The starting design was a 126-residue nanobody that sat against a DpnD/PcfM-like protein from Lachnospira multipara, mainly through its CDR2 and CDR3 loops. All structures and binding outcomes here were computed, not measured.

Target sequence: MKPEEFINEDEEYIIPVTWEVYSTIKVKGAKNLQDAIEYAKTHIDDIPLGNGEYIDGSYKIEINNDDEAIAAQDYADIGGVVIYTNPYREYALEVKVNGEFDRQIDIFVSAEEAEEAAKEISLKPNETIDIVCIEYDENMHELSSESIY

Starting nanobody: QVQLQESGGGLVQAGGSLRLSCAASGGTFSNYATAWFRQAPGKAREFAAGISPGGRRTDYEDSVKGRFTISRDNAKNTMYLQMNSLKPEDTAVYYCAALKKLPRPGLWGVEDFDYWGKGTQVTVSS

Modelled complex:
């Protein structure tokens, strides 16, 4: 399976990333600077590392091939940031009664999925289907709303 | 009109789990987006988790993401909240709520919901 064929039903994709941070430690008990440097070098595994400041240019997406991209979708959530595409689109499948909004069946990430779901709906004589493409900006303000069915 | 009733609350130790249920009557549950809100003593009622009418989109408040899972079974007219890794700060009255149309992503406000349950108490002891 190639990444362009992978469609997650949750509309979220996990992208592993790394970055480097800079920090300092303070060594007490050393006889001089050289002794402190040697202590830090020889006790790397014993030194607790806290937060640090981001090193410019160190950001890296940790995907080297298609198999890694797909496998990453099973990674445990470790508190990563959720970002939305800009614009963010969703497709609302709705039913109208006598031309007026009655109910929303669900929200889809693609027109194709909404259209397939629409085929499964049993309609009463005064009911019609609508699929609405809603676009949002980066602050989740609606940019547009357009019927596509 | 749809009527909502929560159940499954109780006393649990920190680190434990609870599963809340919200049963709907007097209407068709699948016509509604639904959510769980919670209200801690002395605080405003706040959004915890929400789910679209068909269950395809879920949203969570940041402090519960990864620990809480919202779900629904429209055939049973029931919504659930699975709460894992519970903390004392999760102590609150939990309310089930419903509205006919999903709010914008990330904007699940108390003022947008038309129908509410009576709430169920969740108490997490340390």
């Amino acid at each position: 399976m190639k990444p362009e064929e992978f469609i997650n039903e949750d509309e979220e994709y996990i992208i592993p990333v790394t970055w480097e941070v800079y920090s300092t430690i303070k060594v007490k008990g050393a006889k001089n600077l050289q002794d402190a440097i040697e202590y830090a070098k020889t006790h790397i595994d014993d030194i607790p590392l806290g937060n640090g400041e981001y090193i410019d240019g160190s950001y890296k997406i940790e995907i080297n091939n298609d198999d890694e991209a797909i496998a990453a979708q099973d990674y445990a959530d470790i508190g990563g940031v959720v970002i939305y595409t800009n614009p963010y689109r969703e497709y609302a499948l709705e039913v109208k009664v006598n031309g007026e909004f009655d109910r929303q069946i669900d929200i889809f990430v693609s027109a194709e999925e909404a259209e397939e779901a629409a085929k499964e709906i049993s309609l009463k004589p005064n009911e019609t289907i609508d699929i609405v493409c809603i676009e949002y900006d980066e602050n989740m303000h609606e940019l547009s709303s357009e019927s596509i069915y | 009109q749809v009527q909502l009733q929560e159940s499954g609350g109780g006393l649990v130790q920190a680190g434990g789990s609870l599963r809340l249920s919200c049963a709907a009557s007097g209407g068709t549950f699948s016509n509604y987006a639904t959510a769980w809100f919670r209200q801690a003593p002395g605080k405003a009622r706040e959004f915890a988790a929400g789910i679209s009418p068909g269950g395809r989109r879920t949203d969570y408040e940041d402090s519960v993401k990864g620990r809480f899972t919202i779900s629904r079974d429209n055939a049973k007219n029931t919504m659930y909240l699975q709460m894992n890794s519970l903390k004392p700060e999760d102590t609150a009255v939990y309310y089930c709520a419903a509205l006919k149309k999903l709010p914008r992503p990330g904007l699940w406000g108390v003022e947008d919901f038309d129908y509410w349950g009576k709430g169920t108490q969740v108490t997490v002891s340390s």

Residues are numbered sequentially along each chain, without an antibody numbering scheme. The binder's CDR2 lay along a target strand, where the S52 side chain and the backbones of G54, G55 and R56 hydrogen-bonded to the target's D106. Binder R56, R57 and K101 formed salt bridges with target E113, E90 and E94, respectively. In CDR3, R104 and P105 rested on the target's Y136, while N31 in CDR1 leaned on its R103. Each trial edited the best design so far, called the incumbent.

In the first trial, N31→V/K101→Y appeared to impair predicted binding severely. The variant had no reliable pose. Valine removed a polar group beside the target's R103, and tyrosine replaced a lysine that had paired with target E94 and lain against F101. Lost charge or added bulk may have mattered, but neither edit could be blamed alone.

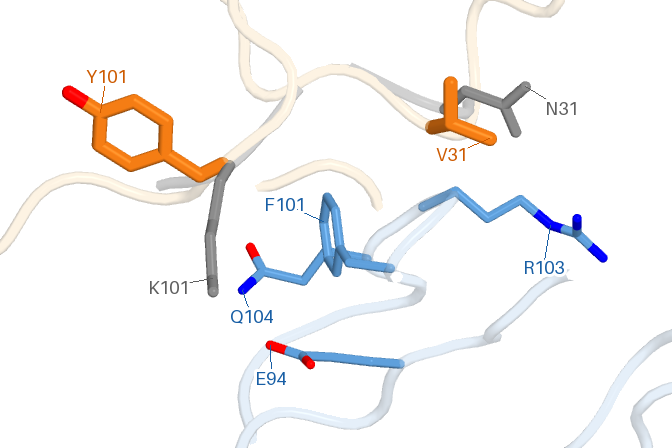
Binder edits N31→V/K101→Y overlaid on the earlier pose near target E94, F101 and R103, with old side chains gray, new ones orange and target residues blue. Throughout, dashed lines are the polar contacts of just the one model drawn; the discussion ignores those that don't recur across predictions.

Set against the incumbent, G55→D/R57→H was predicted to be far worse. No dependable placement emerged. Aspartate put a negative charge where the binder's backbone had met the target's acidic D106, and histidine, shorter and mostly neutral, was a poor substitute in the salt bridge to target E90.

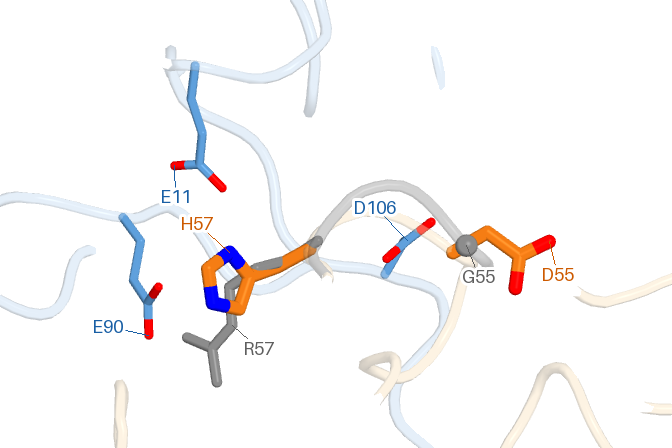
Binder edits G55→D/R57→H overlaid on the earlier pose near target E90 and D106.

For the S52→R/P53→V variant, computed binding strength shrank sharply. Its position on the target was uncertain. The small serine had hydrogen-bonded to target D106, and the proline had rested on target Q104. Arginine might seem a natural partner for aspartate, but it may have been too large here, or the loop may have needed proline's rigidity.

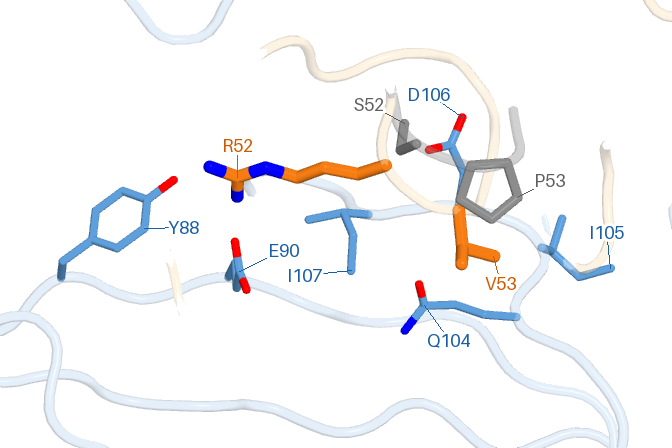
Binder edits S52→R/P53→V overlaid on the earlier pose near target Q104 and D106.

After R56→T, the binder was expected to hold the target more loosely than the incumbent did. The arginine had lain across the target's D106 and F108 and reached its E113. The variant's pose was unresolved, but a short, neutral threonine probably could supply neither that reach nor that charge.

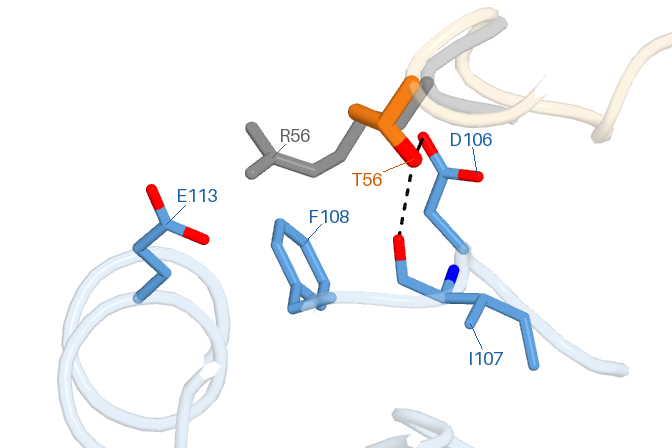
Binder edit R56→T beside target D106, F108 and E113.

S52→N/P105→E appeared to weaken modelled binding greatly. Again the pose was unreliable. Asparagine enlarged the CDR2 side chain facing target D106, while glutamate put a charge where a CDR3 proline had nestled against target Y136 and M140. Either could have disturbed the fit.

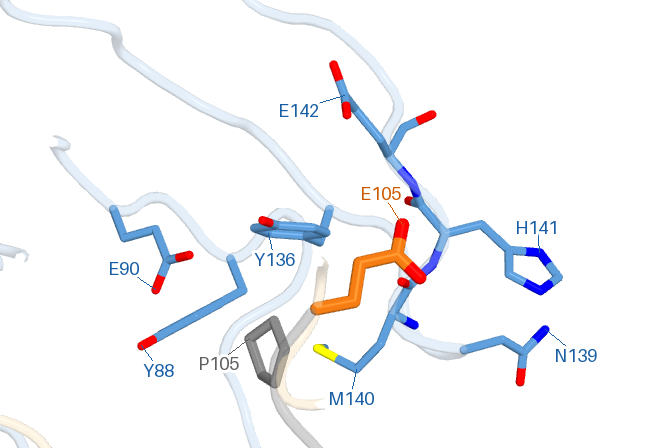
Binder edit P105→E overlaid on the earlier pose near target E90, Y136 and M140.

Compared with the incumbent, R104→P was predicted to be far better, and it was carried forward. Like the arginine, the proline lay against the target's Y136. The pose shifted, however, bringing binder L107 onto target M140 and taking binder P105 off Y136. Proline restricts the backbone and stacks well on aromatic rings, so two in a row may have held CDR3 in a shape suited to this patch.

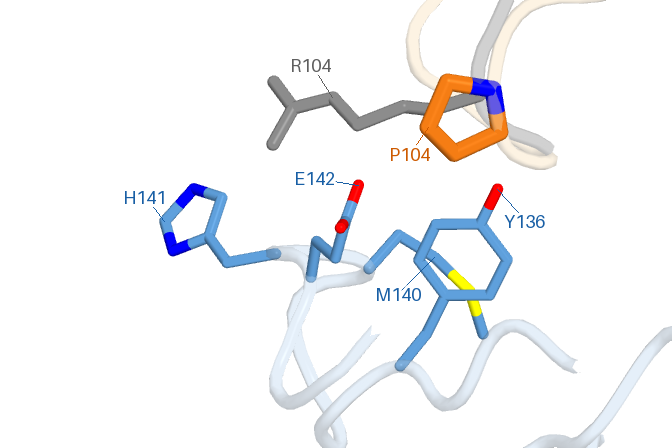
Binder edit R104→P beside target Y136 and M140.

With K101→S, predicted binding strength fell steeply. In the new incumbent, this CDR3 lysine packed against the target's F101 and Q104. The variant could not be placed reliably, but serine plausibly offered too little nonpolar surface to cover the phenylalanine.

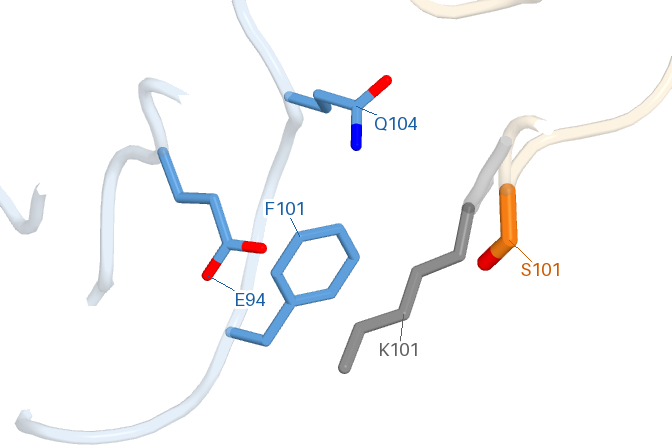
Binder edit K101→S beside target F101 and Q104.

After N31→S/P104→R, the modelled grip was much looser than the incumbent's. Serine only grazed the target's R103 and Q104, while the restored arginine still met its Y136. The pose moved: binder K101 regained its salt bridge to target E94, and binder P105 returned from target Y88 to Y136, but binder L107 left target M140. This fitted the earlier benefit of proline, although the serine may also have cost something.

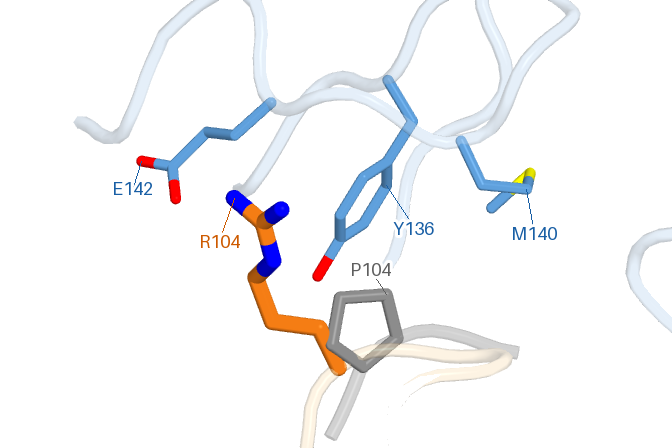
Binder edit P104→R beside target Y136 and M140.

N31→D/R56→K appeared to leave predicted binding about unchanged, and the incumbent stayed. Aspartate formed a salt bridge with the target's R103 but also approached the like-charged D102. Lysine kept the backbone hydrogen bond to target D106 and the salt bridge to E113, while losing arginine's contacts with target E11 and F108. Gains and losses may have cancelled. Together with the threonine result, this suggested that binder position 56 suited a long, positive side chain.

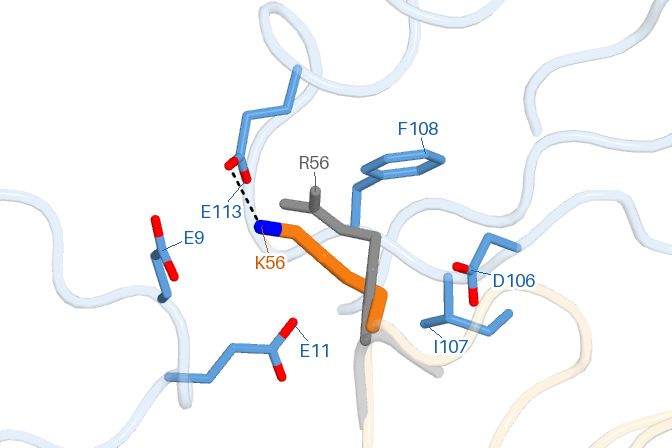
Binder edit R56→K beside target E11, D106, F108 and E113.

Relative to the incumbent, G54→I was computed to be far worse. Isoleucine kept a backbone hydrogen bond to target D106 and packed against it, but glycine's backbone-to-backbone bond with target I105 disappeared. So did the bond from binder R56's backbone to D106, and binder P53 slid from target Q104 to I105. A side chain here apparently kept the loop from lying snugly along the strand.

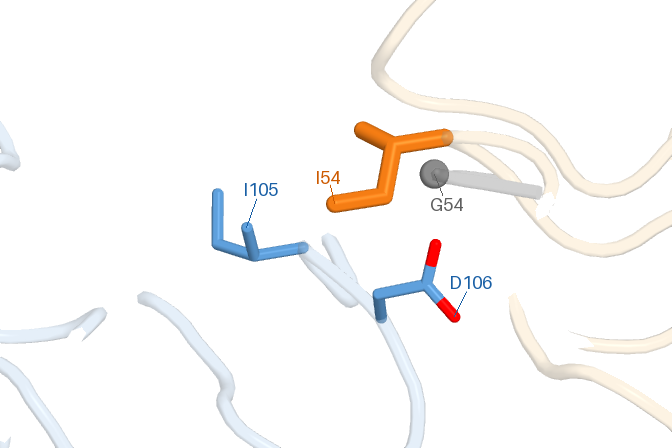
Binder edit G54→I beside target I105 and D106.

For N31→S/P105→L, the expected strength of binding dropped a long way. Serine still touched target R103, and leucine contacted target Y88, Y136 and M140, where proline had contacted Y84, Y88 and M140. But the pose shifted, separating binder P104 from target Y136 and binder L107 from M140. Binder K100 also lost its hydrogen bond to the backbone of target D102, though binder R56 gained a salt bridge with D106. The proline may have been shaping the loop, but the serine's share was not isolated.

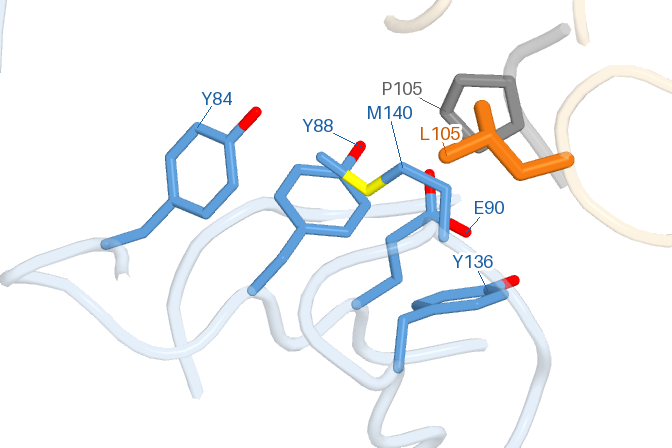
Binder edit P105→L beside target Y84, Y88, Y136 and M140.

After N31→H/S52→G, the binder was predicted to hold on far less tightly than the incumbent. Histidine added a hydrogen bond to the target's R103, whereas glycine made no lasting contact. The serine's bond to target D106 vanished, along with those from the backbones of binder G55 and R56. The hydroxyl therefore seemed to help organize CDR2 around that aspartate, though it was not removed on its own.

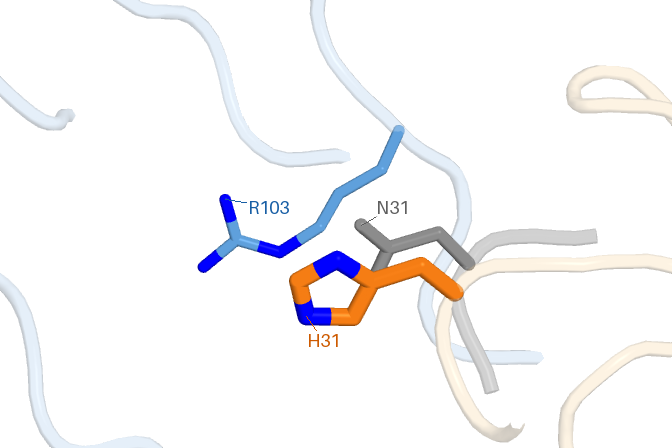
Binder edit N31→H beside target R103.

S52→N/P105→Y appeared to damage computed binding heavily. No trustworthy pose was found. Tyrosine put a large ring where a compact proline had fitted among the target's Y84, Y88 and M140, and asparagine again replaced the serine bonded to target D106. Crowding at either site was plausible.

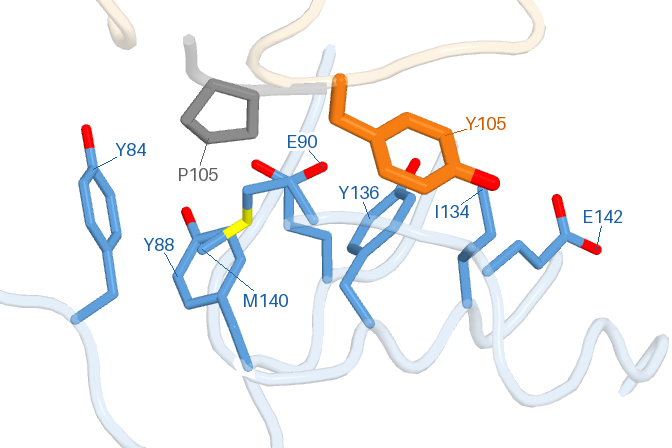
Binder edit P105→Y overlaid on the earlier pose near target Y84, Y88 and M140.

Against the incumbent, L102→Y/L107→H was predicted to be better, and both edits were kept. Tyrosine preserved leucine's backbone hydrogen bond to target Q104 and its packing on target I107. Histidine stayed on target M140 and added a hydrogen bond to the backbone of target N139, which leucine's side chain could not make. Binder R57 also gained contacts with the target's E11, Y88 and I107. The improvement could have come from either edit or from this rearrangement.

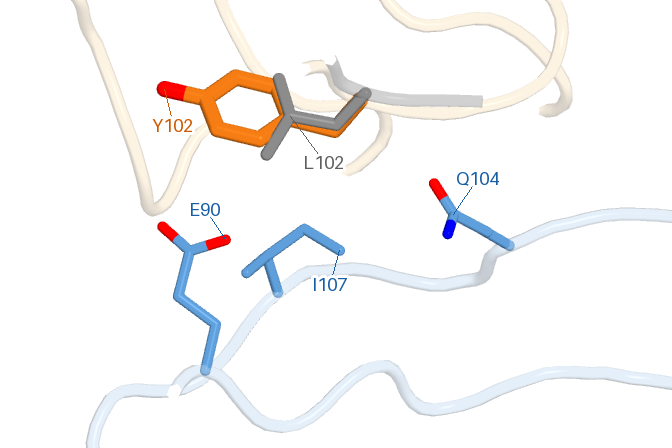
Binder edit L102→Y beside target E90, Q104 and I107.

For the S52→A/P104→E variant, modelled binding strength declined drastically. The pose became uncertain. Alanine lacked the hydroxyl that had bonded to target D106, and glutamate replaced the proline on target Y136 with a flexible acid near target E142. Both changes removed features that earlier trials had suggested were useful.

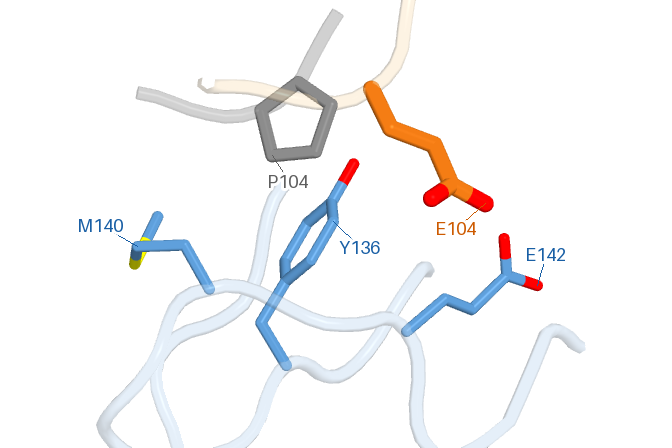
Binder edit P104→E beside target Y136, M140 and E142.

After G54→N, the predicted hold was far weaker than the incumbent's. The variant had no convincing pose. Since polar asparagine and nonpolar isoleucine both fared badly, the close backbone approach to target I105 and D106 probably depended on glycine's small size or conformational freedom.

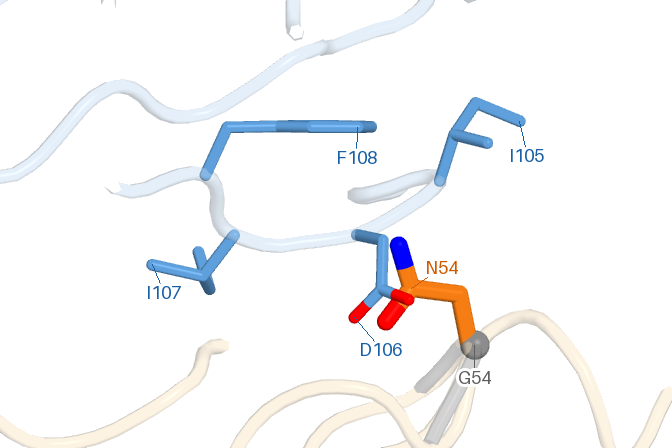
Binder edit G54→N overlaid on the earlier pose near target I105 and D106.

K101→V appeared to have little effect on predicted binding, so lysine was retained. Valine lost contact with the target's Q104 but stayed against its F101. Because serine had fared so much worse, nonpolar contact with that ring seemed to matter more than positive charge.

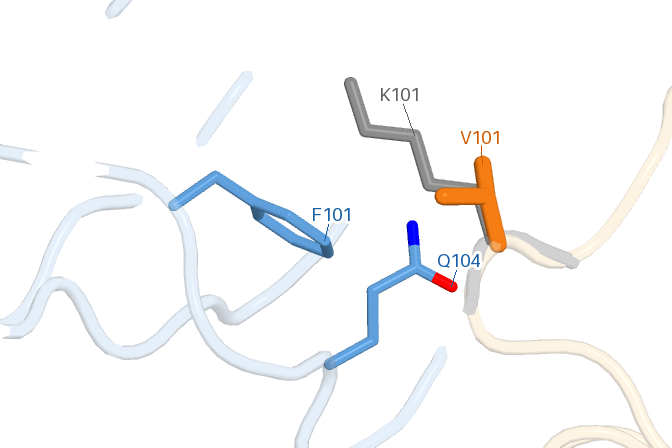
Binder edit K101→V beside target F101 and Q104.

Judged against the incumbent, R57→M/Y102→K was computed to be better, and it became the new incumbent. Methionine gave up arginine's polar bonds to target E11 and Y88 and lay on the hydrophobic I107 and V109. Lysine kept the backbone bond to target Q104 and the packing on I107, adding a salt bridge to target E90. Binder P105 moved from target Y84 and Y88 toward E90 and Y136, and binder K65 lost a salt bridge with target E12. Each new side chain seemed to suit its surroundings, but their contributions were not separated.

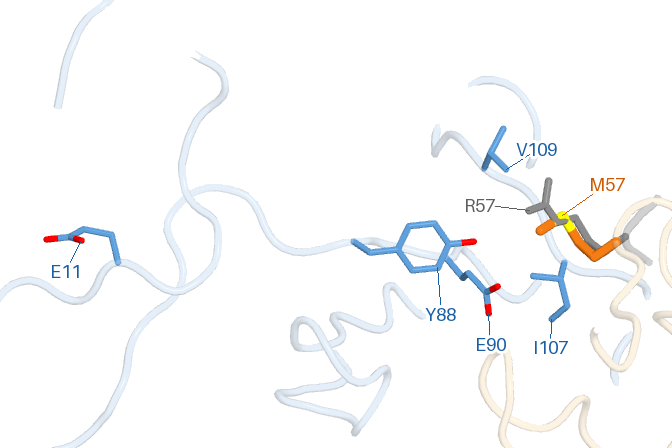
Binder edit R57→M beside target E11, Y88, I107 and V109.

That variant was the best design overall. It differed from the start by R57→M/L102→K/R104→P/L107→H, had a confidently modelled interface, and was predicted to bind far better.

Final nanobody: QVQLQESGGGLVQAGGSLRLSCAASGGTFSNYATAWFRQAPGKAREFAAGISPGGRMTDYEDSVKGRFTISRDNAKNTMYLQMNSLKPEDTAVYYCAALKKKPPPGHWGVEDFDYWGKGTQVTVSS

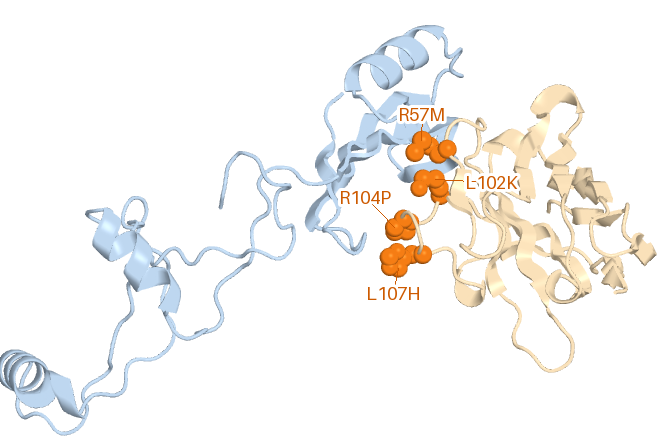
The final complex, with the target pale blue, the binder pale orange and side chains that differ from the start shown as orange spheres.

The predictions favored a binder that lay closely along the target's strand from Q104 to I107. In CDR2, that meant keeping the small hydroxyl of S52 and the glycines at 54 and 55, all bonded to target D106, and a long, positive side chain at 56. Glycine 54 had the most direct support, since S52 and G55 were only changed in pairs.

In CDR3, they favored prolines at 104 and 105 against the target's Y136 and M140, and some nonpolar surface at binder position 101 against target F101. On evidence from paired edits, they also favored methionine at binder 57 over target I107 and V109, lysine at 102 reaching target E90, and histidine at 107 on target M140. The changes to avoid were a side chain at 54, a short polar residue at 56 or 101, and probably any replacement of S52 or the CDR3 prolines.